The target is an acylphosphatase from Spirochaetota, possibly one domain of the protein: MKTFHIIAEGRVQRVGFRYFVHNAAKSLQIRGWIRNRLDGAIEIMAQGNDENVEKLIYQIKKGPSLAKVIAVTVNIIDYIEFKDFKIKETE

The starting design is a nanobody of 122 residues: QVQLVESGGGSVQPGESLRLSCQASGRISDNFVLAWYRQAPGKQRELVARINNAGITLYGDSAWGRFTISRDNTRNTVYLQMTSLNVEDTAVYYCNGAERRFFFKESGDDYWGRGTQVTVSS

Here is the predicted structure of the unmutated complex.
């Protein structure tokens, strides 16, 4: 099982993005977290079924209606166990 | 049939930058993923970076933080901007294209360019 580190850039803060991703992750049985970054990006850790993580990544690229996602960068990292999907503090 | 032609290779000194280009021509579908691989002498070919038609990117360990892949869908061109080059980046860089989901599924035939040499030396 892999863990995915995902950065979304663009007009992605203050547009309901974290709520959008949290709901999608729960429905896709994905564990991890999401947070705003101080540089204006959204940062996600995602762990789950590979097909479902791919679905989440494409939903992140689309974004909620008020967002404008310019870039999505994905890295695959060593397994980190998560129990749920959390919204974390801005960092 | 897809053809891939790399350009922009050359010799540079450590710390310098270089931009590679790859022109794709032929039958390019919406699921066509473009990538850069590299092969140093005596080493196996390794992924540098991958980008799909939607602009979602994936980086190999050696490229992370220093290299940027980008794509111009109107020109069917993929770029690799390389910065902070060091001697270990010396390799032949290959453009690759294939039909696939972003990063999990191999599918269809891979297409390879002939490669472009990048040499980093004092």
């Amino acid at each position: 099982m892999k863990t995915f580190h995902i950065i979304a850039e663009g007009r992605v803060q203050r547009v309901g993005f974290r709520y959008f991703v949290h709901n999608a992750a729960k429905s896709l049985q994905i564990r991890g977290w999401i947070r705003n970054r101080l540089d204006g990006a959204i940062e996600i850790m995602a762990q789950g079924n590979d097909e479902n993580v791919e679905k989440l990544i494409y939903q992140i690229k689309k974004g909620p209606s008020l967002a404008k996602v310019i870039a999505v960068t994905v890295n695959i990292i060593d397994y980190i166990e998560f129990k749920d999907f959390k919204i974390k503090e801005t960092e | 049939q897809v053809q891939l032609v790399e350009s922009g290779g050359g010799s540079v000194q450590p710390g310098e930058s270089l931009r590679l280009s790859c022109q794709a021509s032929g039958r390019i579908s919406d699921n066509f993923v473009l990538a850069w691989y590299r092969q140093a002498p005596g080493k196996q070919r390794e992924l540098v970076a991958r980008i799909n038609n939607a602009g979602i990117t994936l980086y190999g360990d050696s490229a992370w933080g220093r290299f940027t892949i980008s794509r111009d869908n109107t020109r069917n061109t993929v770029y690799l901007q390389m910065t902070s080059l060091n001697v270990e980046d010396t390799a032949v860089y290959y453009c690759n294209g294939a039909e696939r989901r972003f990063f999990f599924k191999e599918s269809g035939d891979d297409y390879w360019g002939r490669g472009t040499q990048v040499t980093v030396s004092s």

All structures and binding effects described here are computed, and none has been measured in a laboratory. Numbering runs sequentially along each chain, without an antibody scheme, and residues belong to the binder unless marked as the target's.

The nanobody sits against a strand and a helix of the target. In CDR2, Thr57 forms backbone hydrogen bonds with target Val72 and Val74, while Ile56 lies between strand and helix. Leu58, Tyr59 and framework Trp64 rest along the strand, and Asn52 hydrogen-bonds to target Tyr58. From CDR3, Phe103 and Phe104 meet the helix at target Glu54.

What happens with Phe103→Glu, where the old residue leans on target Glu54 and makes a backbone hydrogen bond to it? The modelled interaction gets much weaker, and the candidate cannot be placed reliably. A likely reason is that a carboxylate now faces another carboxylate, trading packing for repulsion.

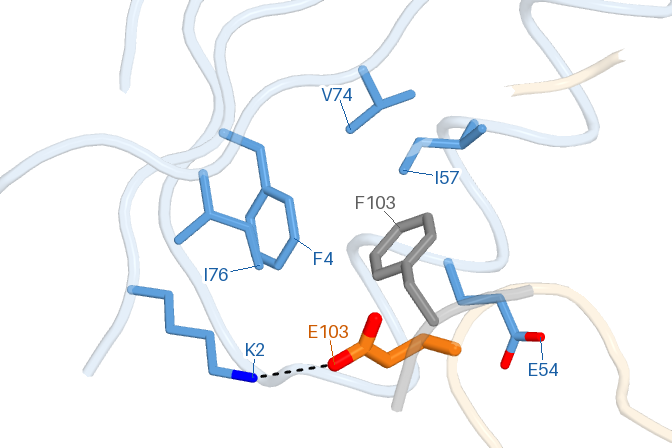
Phe103→Glu, with the old side chain gray, the new one orange, and target residues including Phe4, Glu54 and Ile57 blue. Dashes in these pictures mark polar contacts in a single prediction; the text goes by what most predictions agree on, which may be fewer bonds.

Suppose Phe103→Val, beside target Glu54, comes with Ile56→Trp, where isoleucine touches target Ile57, Tyr58, Lys61 and Val72? The modelled interaction is again far weaker, with no dependable pose. Tryptophan may crowd the space between helix and strand, though the loss of the ring at 103 could also matter.

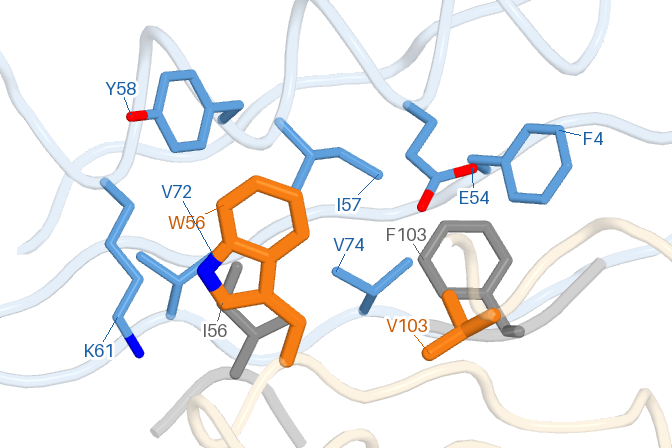
Ile56→Trp and Phe103→Val, with target Glu54, Ile57, Tyr58, Lys61 and Val72.

Leu58 rests on target Ile76, Phe102 grazes target Glu54, and Phe104 lies against target Phe4 and Glu54, so what follows from Leu58→Glu, Phe102→Glu and Phe104→His? Together they greatly weaken the modelled interaction and leave the pose uncertain. Making three hydrophobic side chains polar probably raises the cost of burying them.

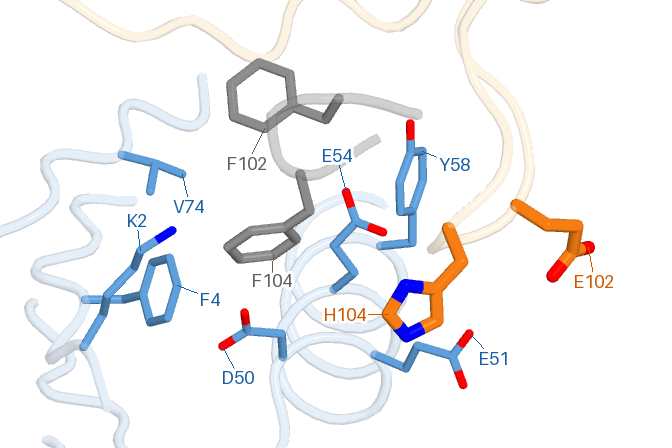
Phe102→Glu and Phe104→His laid onto the earlier pose, near target Phe4, Asp50, Glu51 and Glu54.

How does Phe104→Leu fare alone, exchanging the ring on target Phe4 and Glu54 for a branched chain? The modelled interaction gets stronger, and this candidate becomes the parent sequence, on which further replacements are made. Leu104 keeps both partners, reaches target Val53 and Ile57, and adds a backbone hydrogen bond to target Glu54. The smaller side chain seems to settle closer to the helix. Elsewhere, Asp61 comes near the like-charged target Asp78.

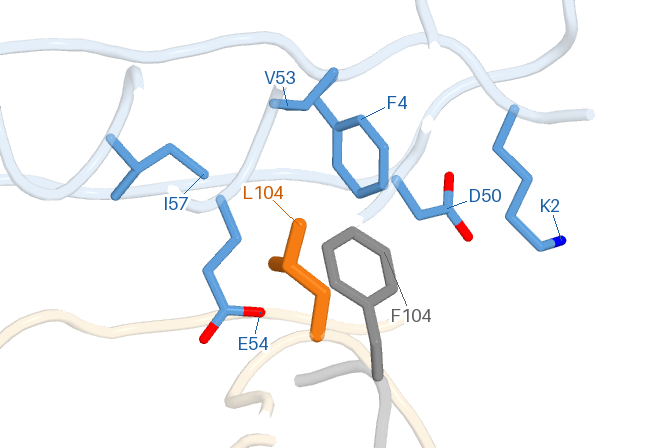
Phe104→Leu among target Phe4, Asp50, Val53, Glu54 and Ile57.

What about Phe103→Leu, at the backbone bond to target Glu54, together with Val33→Ile, at a CDR1 position with no lasting target contact? The pair strengthens the modelled interaction and enters the parent sequence. Leu103 keeps the bond and Ile33 still has no steady partner, so the contacts do not explain the gain.

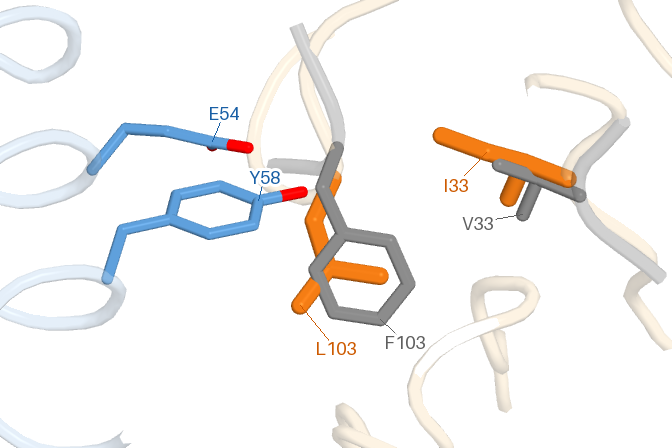
Phe103→Leu and Val33→Ile, with target Glu54 and Tyr58.

Ala54 brushes target Lys61, Leu58 covers target Val74 and Ile76, and Tyr59 touches target Thr73 while pairing its backbone with target Val74 and Ile76. What do Ala54→Tyr, Leu58→Arg and Tyr59→Arg do here? They give a much weaker modelled interaction and no trustworthy placement. Adjacent arginines plausibly suit this largely nonpolar stretch poorly, although the new tyrosine may contribute.

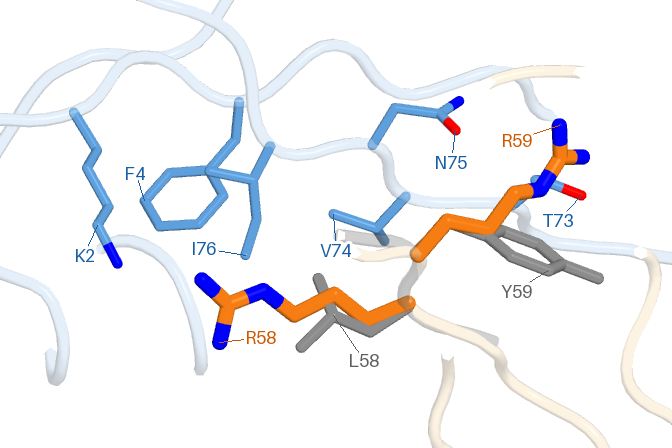
Leu58→Arg and Tyr59→Arg laid onto the earlier pose, along target Thr73, Val74, Asn75 and Ile76.

Thr57 pairs with the backbone of target Val72 and Val74, and Leu58 sits on target Val74 and Ile76, so how do Thr57→Asp and Leu58→Met turn out? The modelled interaction weakens sharply, and no clear pose emerges. Aspartate is a poor strand former and may disturb the pairing, but its effect cannot be separated from that of the flexible methionine.

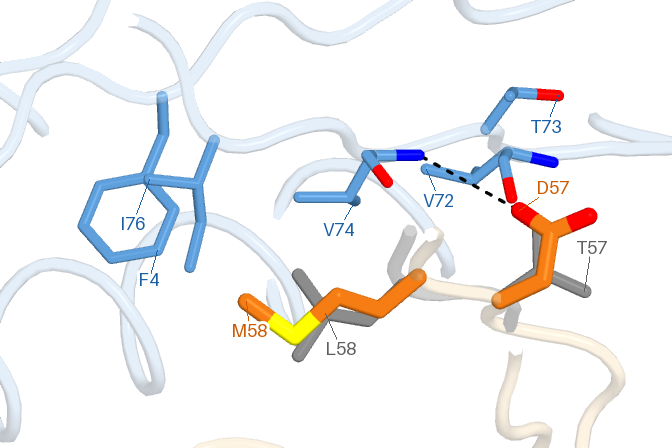
Thr57→Asp and Leu58→Met beside target Val72, Thr73, Val74 and Ile76.

Ile56 is tucked against target Ile57, Tyr58, Lys61 and Val72, Phe102 now leans on target Glu54, and Lys105 forms a salt bridge with target Glu51. What comes of Ile56→Phe, Phe102→Lys and Lys105→Tyr? The result is a far weaker modelled interaction without a reliable pose. A ring may fit badly at 56, and tyrosine cannot keep the salt bridge, so there are several possible causes.

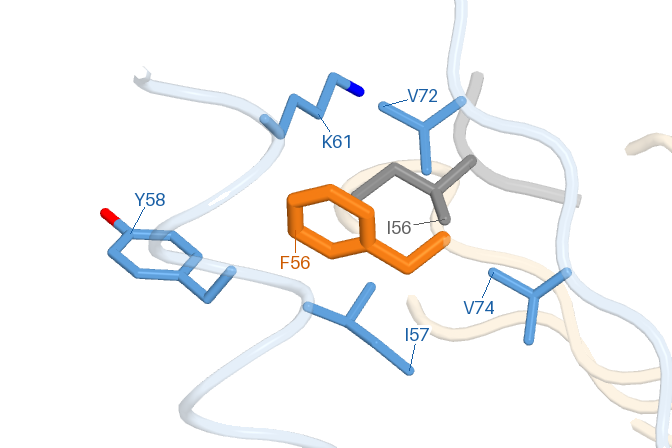
Ile56→Phe among target Ile57, Tyr58, Lys61 and Val72.

Leu104 touches target Phe4, Val53 and Ile57 as well as the acidic target Glu54, so what should we expect of Leu104→Lys? The modelled interaction gets weaker. Lys104 holds no steady contact, although Arg101 gains a salt bridge with target Glu51 and Phe102 a backbone bond to target Glu54. The loop apparently rearranges, suggesting that this spot prefers a hydrophobic side chain despite the nearby acid.

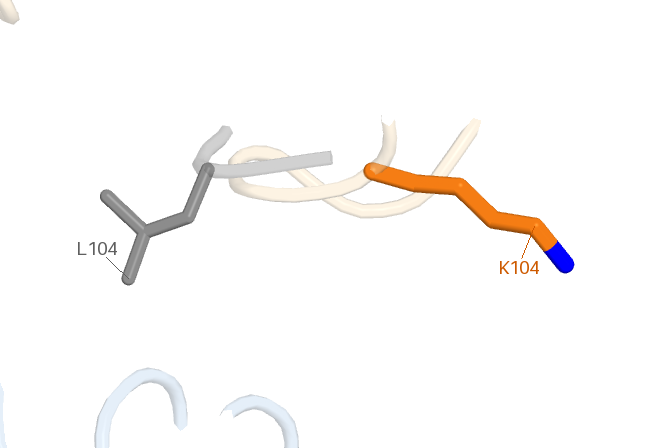
Leu104→Lys, with the old binder laid onto the new pose and no target residue near enough to draw.

Back on the strand, where Leu58 covers target Val74 and Ile76 and Tyr59 lies on target Thr73, what is the effect of Leu58→Ser with Tyr59→Phe? The modelled interaction becomes much weaker, and the placement is unresolved. Since phenylalanine preserves the ring, the lost leucine packing is the likelier cause, though the tyrosine hydroxyl is not tested alone.

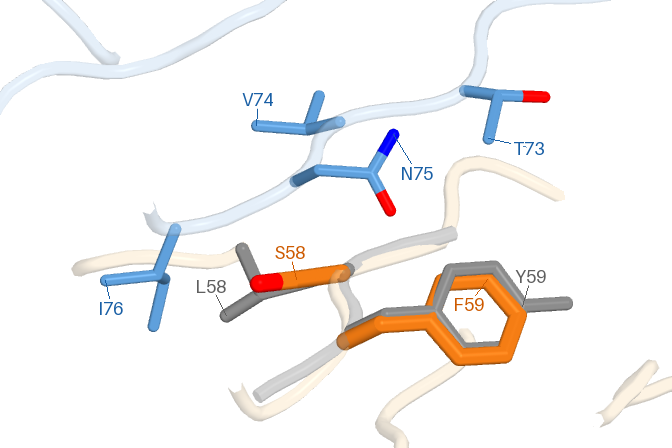
Leu58→Ser and Tyr59→Phe laid onto the earlier pose, with target Thr73, Val74, Asn75 and Ile76.

And Ala54→Glu with Phe102→Gly, where alanine skims target Lys61 and phenylalanine rests on target Glu54? The modelled interaction grows stronger, and both join the parent sequence. The binder's Glu54 lightly touches target Tyr58 and Lys61, Gly102 only grazes target Glu54, and Leu104 extends its packing to target Asp50. Glycine may let the loop settle, and the glutamate may benefit from the nearby lysine, but neither is isolated.

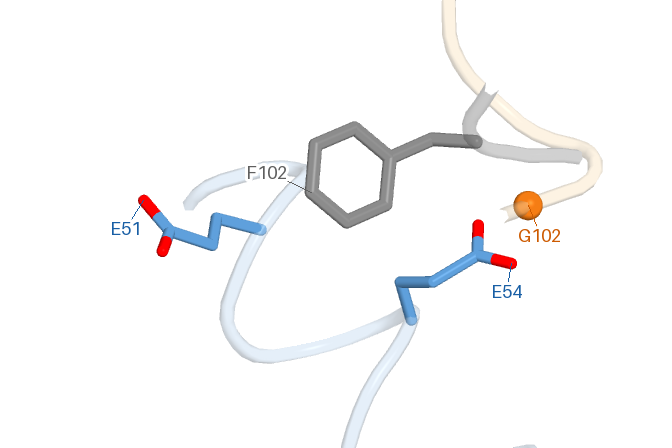
Phe102→Gly near target Glu51 and Glu54.

Tyr59 now lies on target Thr73 and Asn75 as it pairs with the strand, Gly102 skirts target Glu54, and Leu103 has a backbone bond to that glutamate. Where do Tyr59→Gly, Gly102→Leu and Leu103→Phe lead? They lead to a much weaker modelled interaction with no settled pose. Earlier parent sequences accommodate phenylalanine at both 102 and 103, so suspicion falls on Gly59, which removes a ring and may loosen the paired backbone.

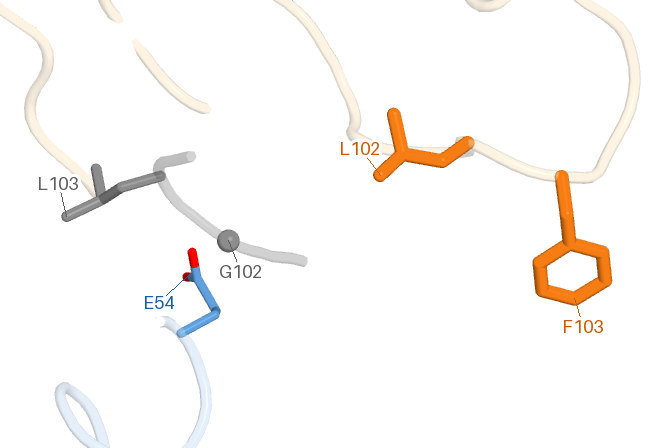
Gly102→Leu and Leu103→Phe laid onto the earlier pose, beside target Glu54.

What does Thr57→Arg do by itself, at a residue whose backbone bonds to target Val72 and Val74? The modelled interaction stays about the same, and the parent sequence keeps threonine. Arg57 preserves the pairing and adds a hydrogen bond to target Thr73. This position seems to work mainly through its backbone, and the extra bond may do little more than replace one to water.

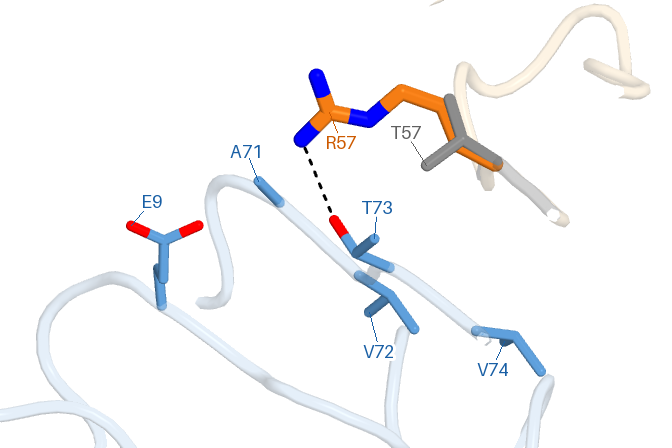
Thr57→Arg with target Glu9, Val72, Thr73 and Val74.

Gly55 just reaches target Val72, while Lys105 and Ser107 currently have no steady partner. How does a candidate with Gly55→Tyr, Lys105→Ser and Ser107→Asp compare? Its modelled interaction is stronger, and it becomes the parent sequence. Tyr55 still only brushes target Val72, Ser105 grazes target Glu54, and Asp107 makes no lasting contact. These faint contacts leave the improvement unexplained.

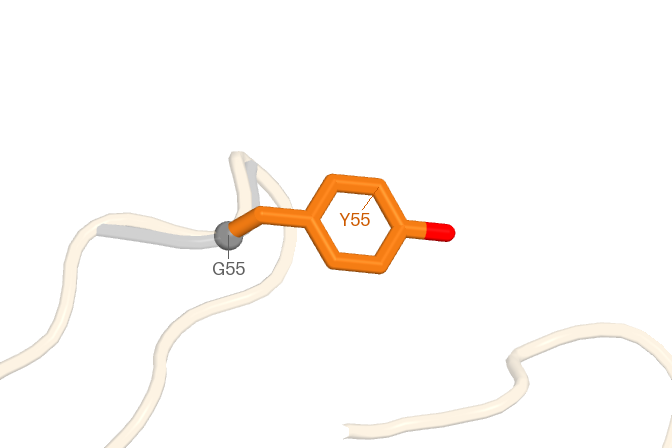
Gly55→Tyr, with no target residue close enough to appear.

The binder's Glu54 lightly meets target Tyr58 and Lys61, and Ile56 presses on target Ile57, Lys61 and Val72. What happens with Glu54→Ile and Ile56→Leu? The modelled interaction gets far weaker. Ile54 keeps the light contacts, Leu56 touches target Tyr58 in place of target Ile57, and Leu58 picks up target Phe4. Isoleucine's branching may fit position 56 better, though removing a negative charge near target Lys61 could also be costly.

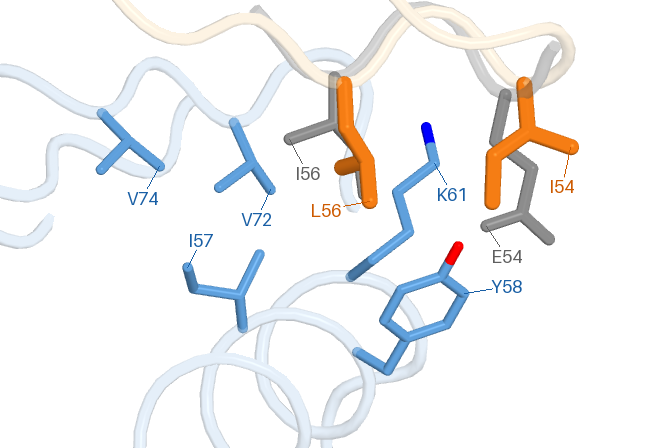
Glu54→Ile and Ile56→Leu, with target Ile57, Tyr58, Lys61 and Val72.

What if two residues that make backbone bonds change together, Thr57→Tyr at target Val72 and Val74, and Leu103→Asn at target Glu54? A large weakening of the modelled interaction follows. Yet those bonds persist, Tyr57 rests on target Thr73, and Tyr55 gains backbone pairing with target Val72. The contacts do not account for the loss, although position 103 may prefer a sizeable nonpolar side chain.

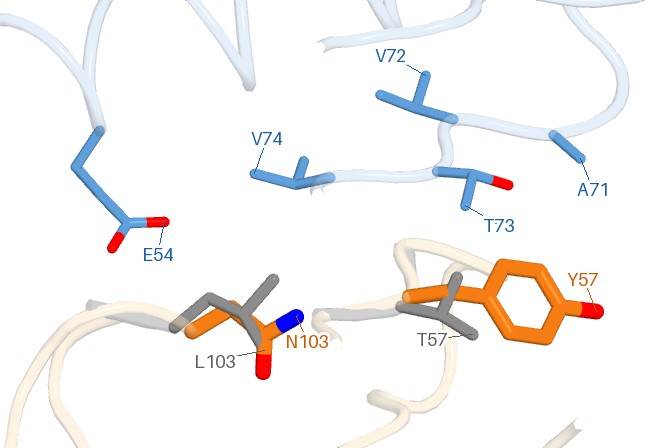
Thr57→Tyr and Leu103→Asn, with target Glu54, Val72, Thr73 and Val74.

Leu58 lies over target Val74 and Ile76, and Leu104 nestles among target Phe4, Asp50, Val53, Glu54 and Ile57. How do Leu58→Phe and Leu104→Glu fare? They make the modelled interaction much weaker. Phe58 retains only target Val74, Glu104 loses the packing and sits near the like-charged target Asp50, and Leu103 loses its backbone bond. As with lysine, a charge at 104 probably unseats the loop, here with repulsion added, though Phe58 may share the blame.

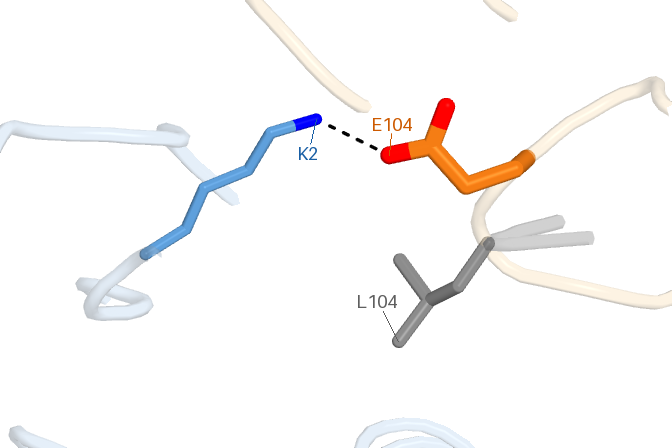
Leu104→Glu, with the old binder laid onto the new pose and target Lys2 drawn.

What of Asn53→Ser, at a CDR2 position without a steady target contact? The modelled interaction is essentially unchanged, and the parent sequence keeps asparagine. Ser53 finds no regular partner either, which suggests that this side chain contributes little to the interface.

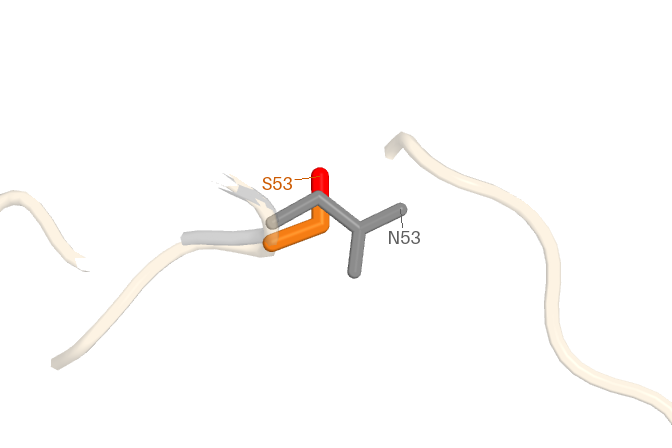
Asn53→Ser, with no target residue within drawing distance.

The best design therefore carries Val33→Ile, Ala54→Glu, Gly55→Tyr, Phe102→Gly, Phe103→Leu, Phe104→Leu, Lys105→Ser and Ser107→Asp. Its modelled interaction is far stronger than that of the starting design, and its interface is predicted with confidence.

Its sequence is: QVQLVESGGGSVQPGESLRLSCQASGRISDNFILAWYRQAPGKQRELVARINNEYITLYGDSAWGRFTISRDNTRNTVYLQMTSLNVEDTAVYYCNGAERRGLLSEDGDDYWGRGTQVTVSS

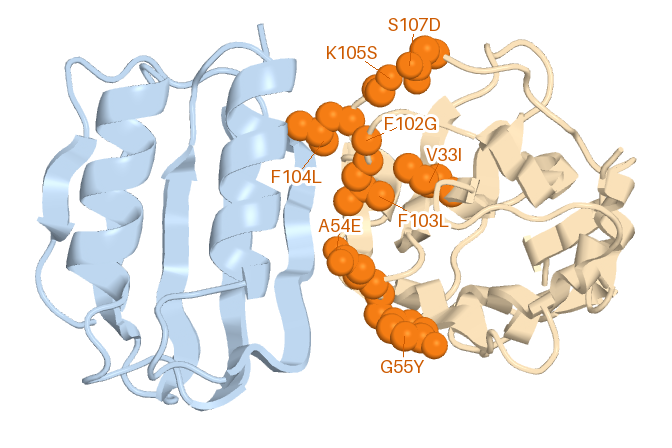
The whole final complex, with the target pale blue, the binder pale orange and the side chains that differ from the start as orange spheres.

What, then, does this target want from a binder? The predictions favor a CDR2 that pairs with the target strand, through the backbones of Thr57 and Tyr59 against target Val72, Val74 and Ile76. Around that pairing they favor isoleucine at 56 between helix and strand, leucine at 58 over target Val74 and Ile76, and tyrosine at 59 on target Thr73, although these preferences are inferred from combined replacements. Position 57 accepts arginine as well as threonine.

In CDR3, the clearest predicted preference is for leucine at 104, which fits against target Phe4, Val53 and Ile57 and does better than phenylalanine or lysine. It and a sizeable hydrophobic residue at 103 make backbone hydrogen bonds to target Glu54, while 102 can be as small as glycine. The predictions argue against charge at 104 and an acid at 103, and, less directly, against aromatic rings at 56, polar side chains at 58, and poor strand formers at 57 or 59.